Replacements in a minibinder against a Vibrio DUF2799 domain-containing protein

Target, the DUF2799 domain-containing protein from Vibrio: MKHLLLSLTFFVLAGCASQNDLPKTNDASVWETYGKDQAAQGHIELTKEQLIEQKSDINNEAVQAYHQGYMVGQNQYCSQNPSALGRSGEYYRGICDDIDPYFRKRYLDSSSDHARGM

Starting binder, a 64-residue minibinder: DPSADRFIRMARAIIEFFRQNPEAARRQAPGYRRRVRRFMRENKSPEFQEEAALFLLTLRRLLD

Predicted starting complex, target first:
Amino acid sequence: MKHLLLSLTFFVLAGCASQNDLPKTNDASVWETYGKDQAAQGHIELTKEQLIEQKSDINNEAVQAYHQGYMVGQNQYCSQNPSALGRSGEYYRGICDDIDPYFRKRYLDSSSDHARGM
Amino acid sequence: DPSADRFIRMARAIIEFFRQNPEAARRQAPGYRRRVRRFMRENKSPEFQEEAALFLLTLRRLLD
Repeated sequence: MKHLLLSLTFFVLAGCASQNDLPKTNDASVWETYGKDQAAQGHIELTKEQLIEQKSDINNEAVQAYHQGYMVGQNQYCSQNPSALGRSGEYYRGICDDIDPYFRKRYLDSSSDHARGM
Repeated sequence: DPSADRFIRMARAIIEFFRQNPEAARRQAPGYRRRVRRFMRENKSPEFQEEAALFLLTLRRLLD
């Protein structure tokens, strides 16, 4: 009974492992949704070269769809409150650095508060 | 043109967000312009070029 706290730690680690099963199809709609969802979860955008390394038969339509969908999800992710993200303890991968120059600073300031408030 | 149709959907979502969040628009527009210009280098479809150019113009007007 007194050991339920171990389950909380395990749950947090499991949340960070969900990513990077690339679509196996060249369907542009699937890649658009994948890109959007990856960015909305805070994952770094894959370059065309990185996509080809992981799926050698990816076509140009799928690559373009991925990057266009990614930009939508990036807009959604970078619209959140970075201070709230920092207080939550969630890892920030840098997805907003090029489009919102203050996001990382506000995140890091609140990350320090998170560490102190633990 | 499916690539232009996807771009239109993306552009509407971003413009709608910026209209509701003018401070975010001011901070983020330069980054989105760079990304859209990259898309324009990679996709020379006339319809795509027209929609991307319209998006860039719309962003400029929002920042005025």

Every structure and binding outcome described here is a computed prediction, not a measurement.

Trial 1. Is R6L, in the binder's first helix, an upgrade on the starting design? Result: No, it is predicted to be a large downgrade. Arg6 forms a salt bridge with the target's Glu61, hydrogen-bonds to Gln68 and rests against Glu32 and Ala65. With leucine, no reliable complex emerges. The cause could be the lost polar contacts or a poor fit of the branched side chain. The starting design remains the parent, the best design so far.

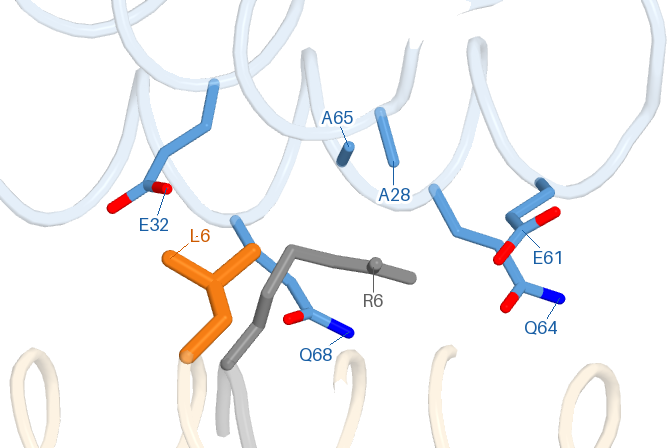
R6L near the target's Glu32, Glu61, Ala65 and Gln68, with the old side chain gray, the new one orange and target residues blue. Only one of the repeated predictions is pictured each time, with dashes for its possible hydrogen bonds; the description keeps to bonds found in a majority of the models.

Trial 2. How does R6D affect complex formation? Result: Complex formation is predicted to be strongly disfavoured. Again the binder finds no dependable placement. Aspartate would bring a negative charge near the target's Glu32 and Glu61, so repulsion is a plausible cause. The parent stays.

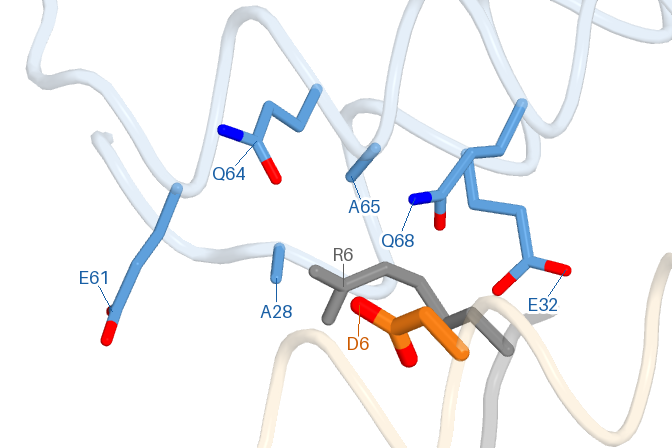
R6D near the target's Glu32, Glu61, Ala65 and Gln68.

Trial 3. Are R6A and F39M, the latter in the second helix, together likely to strengthen binding? Result: Yes, a large gain is predicted. Ala6 touches only the target's Gln68. Met39 keeps Phe39's contact with the target's Met71 but leaves His67 and Gln68. The binder's Pro2, Phe7 and Ala13 newly reach the target's Glu61, Gln68 and Val72, respectively, while a few second-helix contacts disappear. Smaller side chains may let the first helix settle closer, though neither replacement can be credited alone. Arg6's salt bridge is evidently dispensable in this combination. Both replacements enter the parent.

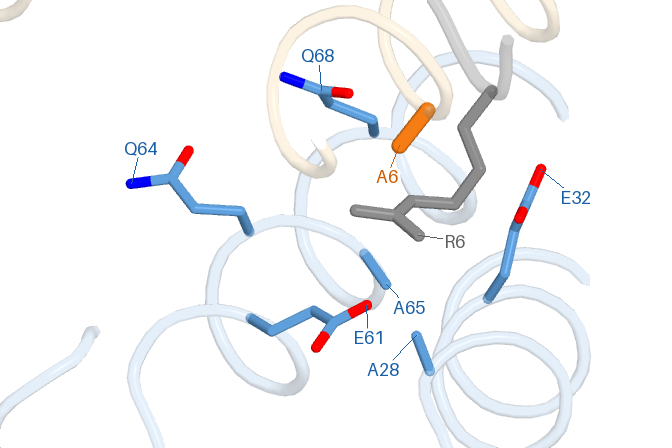
R6A near the target's Glu32, Glu61, Ala65 and Gln68.

Trial 4. Does R35N undermine what the parent does well? Result: Yes, severely, according to the prediction. Arg35, on the second helix, pairs with the target's Glu45 and lies against Met71. The variant has no credible bound arrangement. Asparagine is short and neutral, so it probably lacks both the reach and the charge this site calls for. Arg35 is kept.

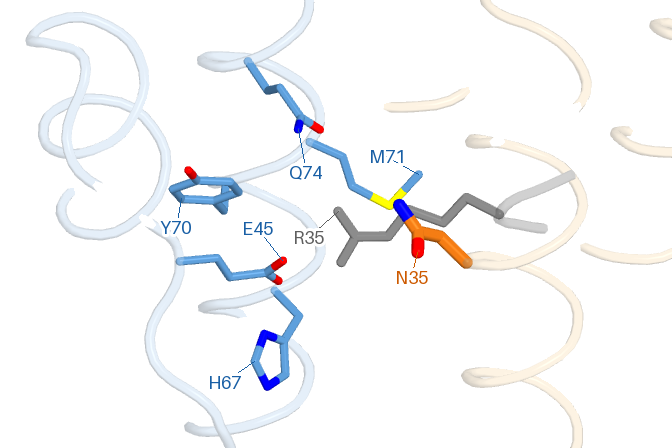
R35N near the target's Glu45, His67 and Met71.

Trial 5. Is the first-helix pair P2D and M10Y an upgrade? Result: No, a large predicted downgrade. In the parent, Pro2 touches the target's Glu61, and Met10 nestles among Gln68, Met71 and Val72. The variant cannot be placed with confidence. Aspartate might repel Glu61, and a rigid tyrosine ring might crowd the space that flexible methionine fills, but the two effects cannot be separated. Neither replacement is kept.

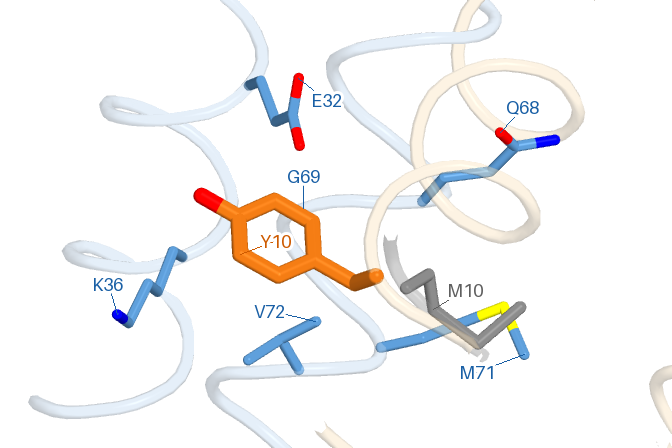
M10Y near the target's Gln68, Met71 and Val72, with the variant laid onto the earlier design's pose.

Trial 6. What does Y32F, in the second helix, do to complex formation? Result: Complex formation is predicted to be favoured. Tyr32 hydrogen-bonds to the target's Gln74 and to the backbone of Met71 and Asn75. Phe32 gives up these bonds but keeps the ring against Met71, Asn75 and Ile99. The ring therefore seems to be what matters, and the hydroxyl's bonds may not repay the cost of taking it out of water. Y32F joins the parent.

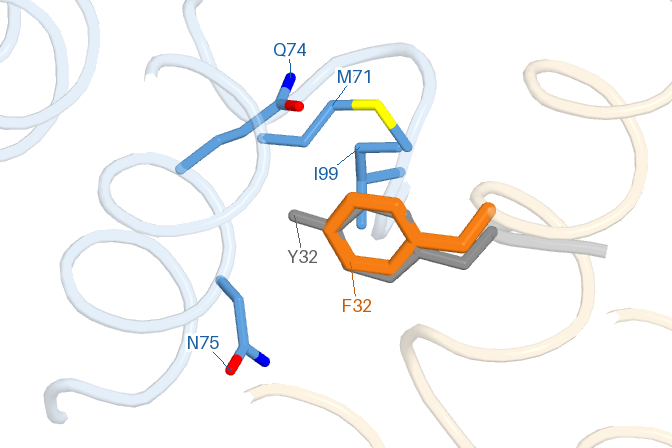
Y32F among the target's Met71, Gln74, Asn75 and Ile99.

Trial 7. Is M10D likely to strengthen binding? Result: No, it probably weakens it greatly. Met10's contacts with the target's Gln68, Met71 and Val72 give way to no trustworthy complex at all. Aspartate would bury a charge against a largely nonpolar patch, and this single replacement suggests that the site needs a hydrophobic occupant. Met10 stays.

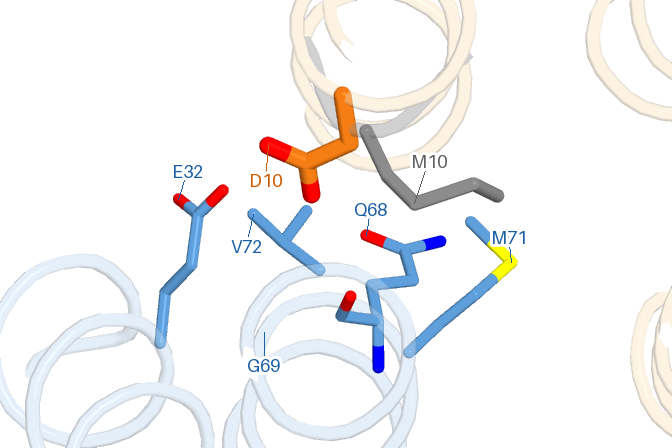
M10D near the target's Gln68, Met71 and Val72.

Trial 8. Does V36T, in the second helix, undermine the parent? Result: No, it is predicted to keep pace. Valine and threonine are similar in shape, and each only grazes the target's Met71. An added hydroxyl apparently matters little at so marginal a contact. The parent keeps Val36.

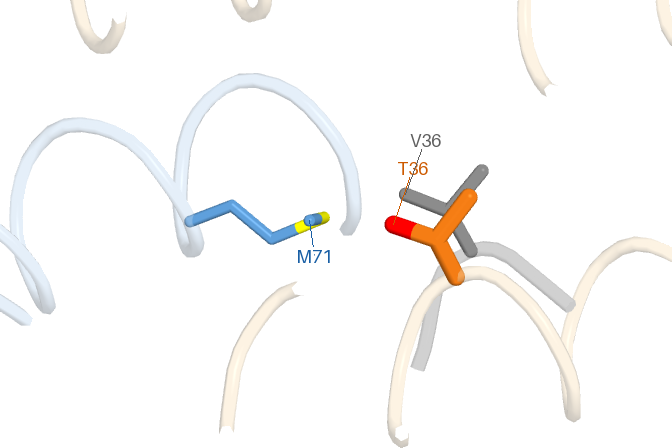
V36T beside the target's Met71.

Trial 9. Is the second-helix pair G31E and R35K an upgrade? Result: No, it is modelled as a large downgrade. Lys35 preserves the salt bridge to the target's Glu45 and the contact with Met71. Where Gly31 only brushes the target's Asp98 and Ile99, Glu31 presses against both, bringing two negative charges together. The binder's Gln28 and Arg34 also lose hydrogen bonds to the target backbone at Cys78 and Asp98. Repulsion and crowding at position 31 are the likelier explanation, although lysine may share the blame. Both are dropped.

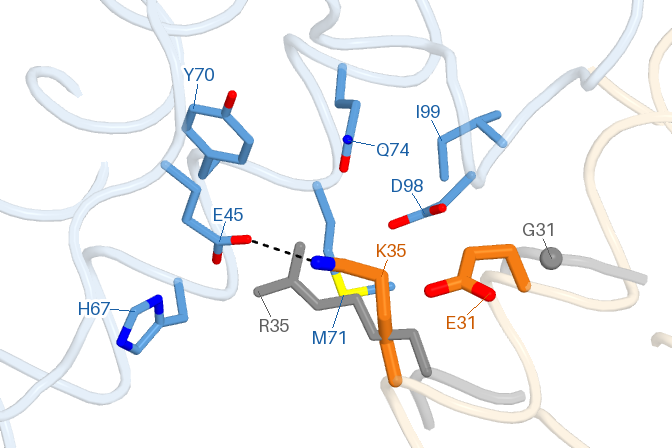
R35K and G31E near the target's Glu45, Met71, Asp98 and Ile99.

Trial 10. What effect does R27E have on complex formation? Result: Complex formation is predicted to be disfavoured. Arg27, on the second helix, leans on the target's Asp100 and forms a salt bridge with it. Glu27 pairs with the target's Arg106 instead, but sits close to the like charge of Asp100. The new bridge apparently fails to make up for turning an attraction into a repulsion. Arg27 remains.

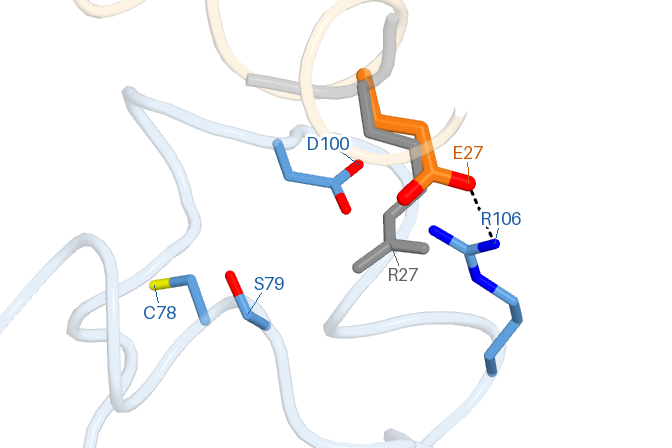
R27E near the target's Asp100 and Arg106.

Trial 11. Is F32L likely to strengthen binding? Result: No, much weaker binding is expected. Phe32 fits against the target's Met71, Asn75 and Ile99, whereas Leu32 only skims Met71 and Ile99. The binder's Ala6, Ile14 and Gln28 lose contacts too. Since both tyrosine and phenylalanine fill this site, it seems to need the size and flat face of an aromatic ring, beyond mere hydrophobicity. Phe32 is retained.

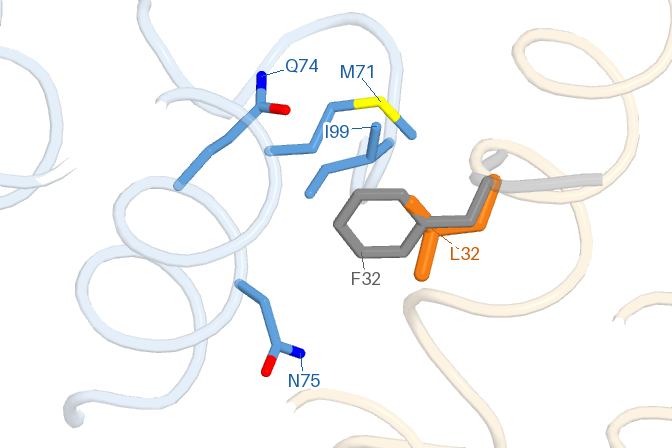
F32L among the target's Met71, Gln74, Asn75 and Ile99.

Trial 12. Does F17N, in the first helix, undermine the parent? Result: No, it is predicted to build on it. Phe17 simply rests against the target's Ser79. Asn17 hydrogen-bonds to both Asn75 and Ser79 and also sits snugly against Asn75. An amide, which can both donate and accept hydrogen bonds, appears to suit this polar patch better than a ring does. F17N is carried forward.

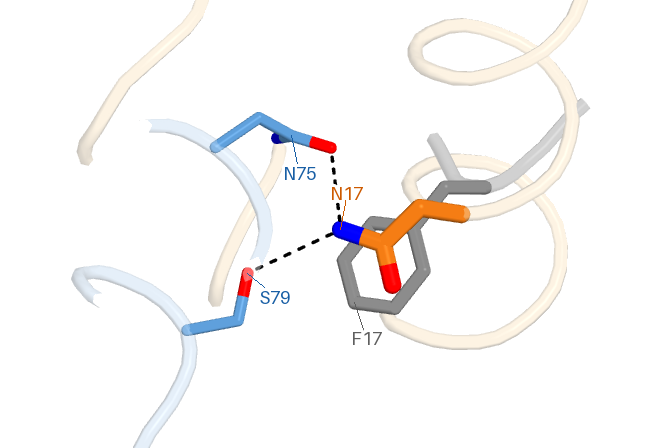
F17N beside the target's Asn75 and Ser79.

Trial 13. Is N17Q together with R35N an upgrade? Result: No, the prediction is a large downgrade. Gln17 keeps both hydrogen bonds to the target's Asn75 and Ser79, though not the close fit against Asn75. Asn35 still touches the target's Met71 but has no salt bridge to Glu45. R35N was damaging alone in trial 4 and could account for the outcome, so little can be concluded about glutamine at position 17. The parent is unchanged.

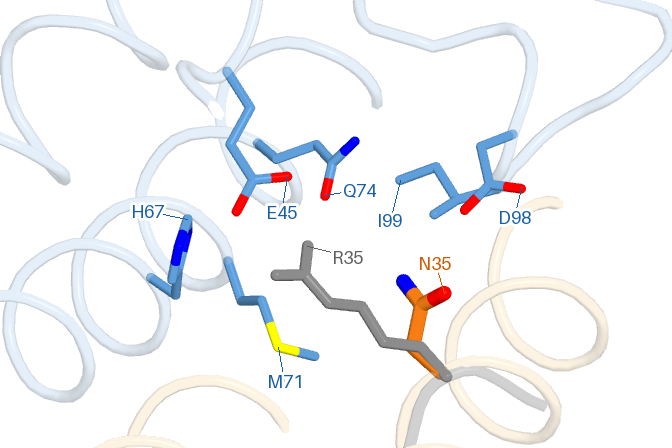
R35N near the target's Glu45 and Met71.

Trial 14. How does S3L, in the first helix, combined with R35N affect complex formation? Result: Complex formation is predicted to be strongly disfavoured. Ser3 touches only the target's Gln64, while Leu3 spreads across Glu61, Gln64 and Ala65 and hydrogen-bonds to Gln68 through its backbone. The binder's Ala6 shifts from the target's Gln68 to Glu32, and Ala13 leaves Val72. Asn35 again lacks the bridge to Glu45, the probable source of the loss. Leucine's extra contacts do not rescue the design, and its own effect is unknown. Neither is adopted.

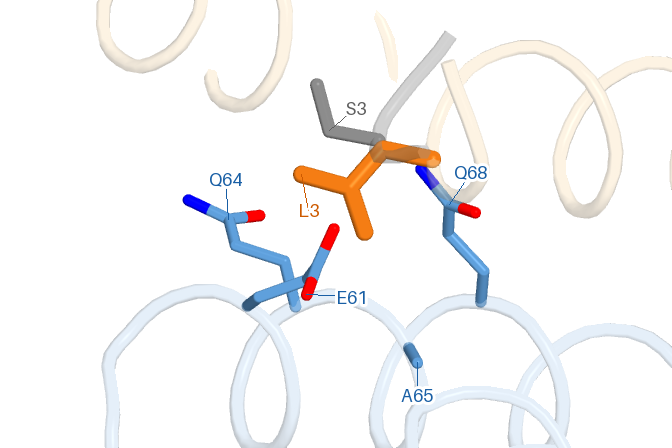
S3L near the target's Glu61, Gln64, Ala65 and Gln68.

Trial 15. Are F7A, in the first helix, and M39F together likely to strengthen binding? Result: No, the pair is probably neutral. Phe7 lies against the target's Gln68 and hydrogen-bonds to it through the backbone, while Ala7 hardly reaches it. Phe39 keeps Met39's contact with the target's Met71 and trades Gln68 for His67. The binder's Phe32 and Arg35 gain contacts with the target's Gln74. The replacements may each be mild, or they may offset one another. The parent keeps Phe7 and Met39.

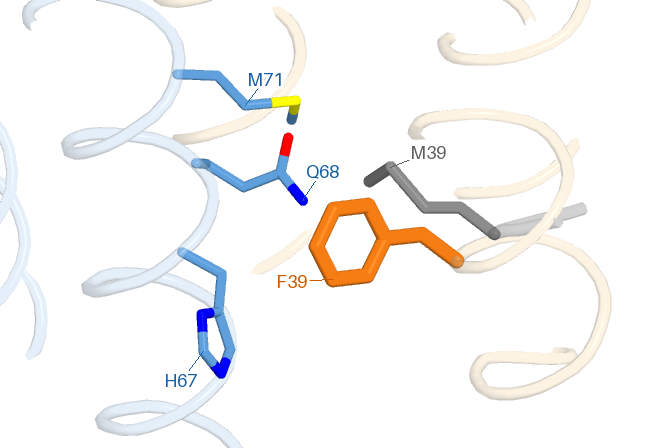
M39F near the target's His67, Gln68 and Met71.

Trial 16. Does A29G, in the second helix, undermine the parent? Result: No, it keeps pace in the prediction. Neither residue makes lasting contact with the target. Glycine tends to loosen helices, but no cost is apparent here. Ala29 stays.

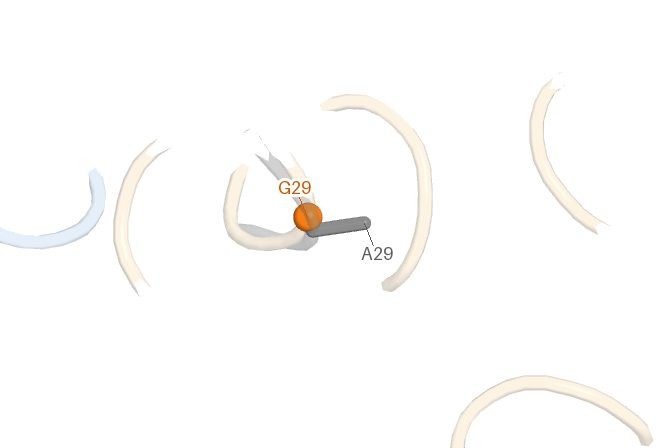
A29G, with no target residue close enough to be drawn.

Trial 17. Is Q28M, in the second helix, an upgrade? Result: No, it is predicted to be more of a sidegrade. Gln28 hydrogen-bonds to the target's Asn75, Ser79 and Cys78 backbone, and touches Cys78 and Ile99. Met28 makes none of these bonds but lies along Cys78, Ser79 and Ile99, and the binder's Phe18 newly reaches Asn75. Nonpolar contact seems to compensate for the lost hydrogen bonds. The parent keeps Gln28.

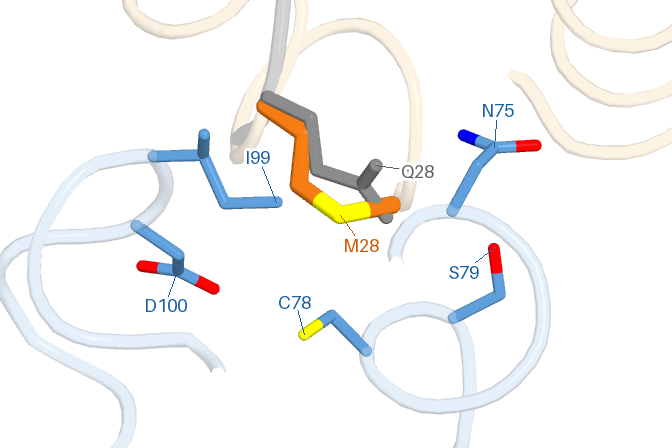
Q28M among the target's Asn75, Cys78, Ser79 and Ile99.

Trial 18. What does F7I do to complex formation? Result: Complex formation is predicted to be disfavoured. Ile7 keeps the backbone hydrogen bond to the target's Gln68 but loses the ring's contact with it, while the binder's Arg35 and Asn43 gain hydrogen bonds to the target's Gln74 and Gln64. The contacts do not fully explain the decline, since alanine at position 7 is tolerated alongside M39F. Isoleucine's branching near the backbone may suit the helix less well. Phe7 is kept.

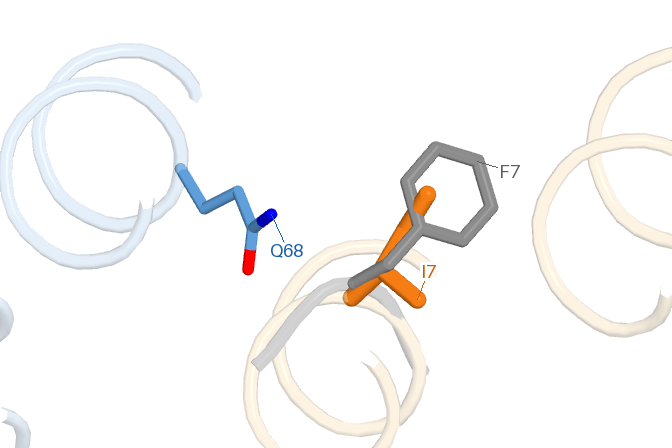
F7I beside the target's Gln68.

The best design overall is the parent from trial 12, carrying R6A, F17N, Y32F and F39M. It is predicted to bind far better than the starting design, with a confidently modelled interface.

Final binder: DPSADAFIRMARAIIENFRQNPEAARRQAPGFRRRVRRMMRENKSPEFQEEAALFLLTLRRLLD

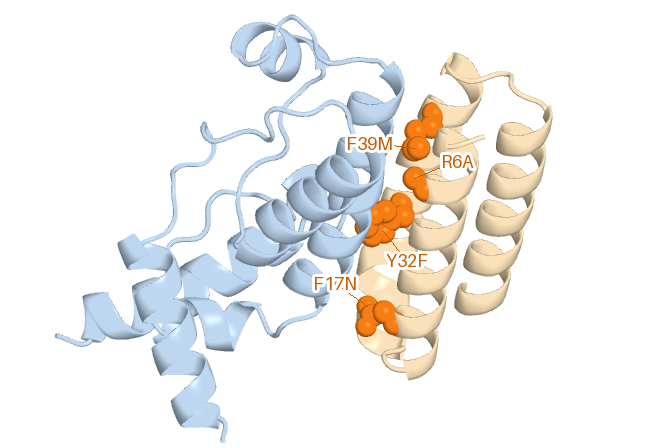
The final complex, with the target pale blue, the binder pale orange and the side chains that differ from the start shown as orange spheres.

The predictions favour a binder that covers the target's Met71, Val72 and Ile99 with nonpolar side chains and matches the polar groups around them. At the centre, they favour methionine at binder position 10 and an aromatic ring at 32, with phenylalanine ahead of tyrosine. Around these, they favour arginine at 35 for the target's Glu45, arginine at 27 for its Asp100, and asparagine at 17 for its Asn75 and Ser79. Alanine at 6 and methionine at 39 are favoured as a pair. Positions 28, 29 and 36 tolerate the replacements tried.

The predictions argue against negative charge at binder positions 6, 10 and 27, and possibly at 2 and 31, most of which face acidic target residues. They also disfavour leucine at 6 or 32, isoleucine at 7, and a short, neutral side chain at 35 that cannot pair with the target's Glu45.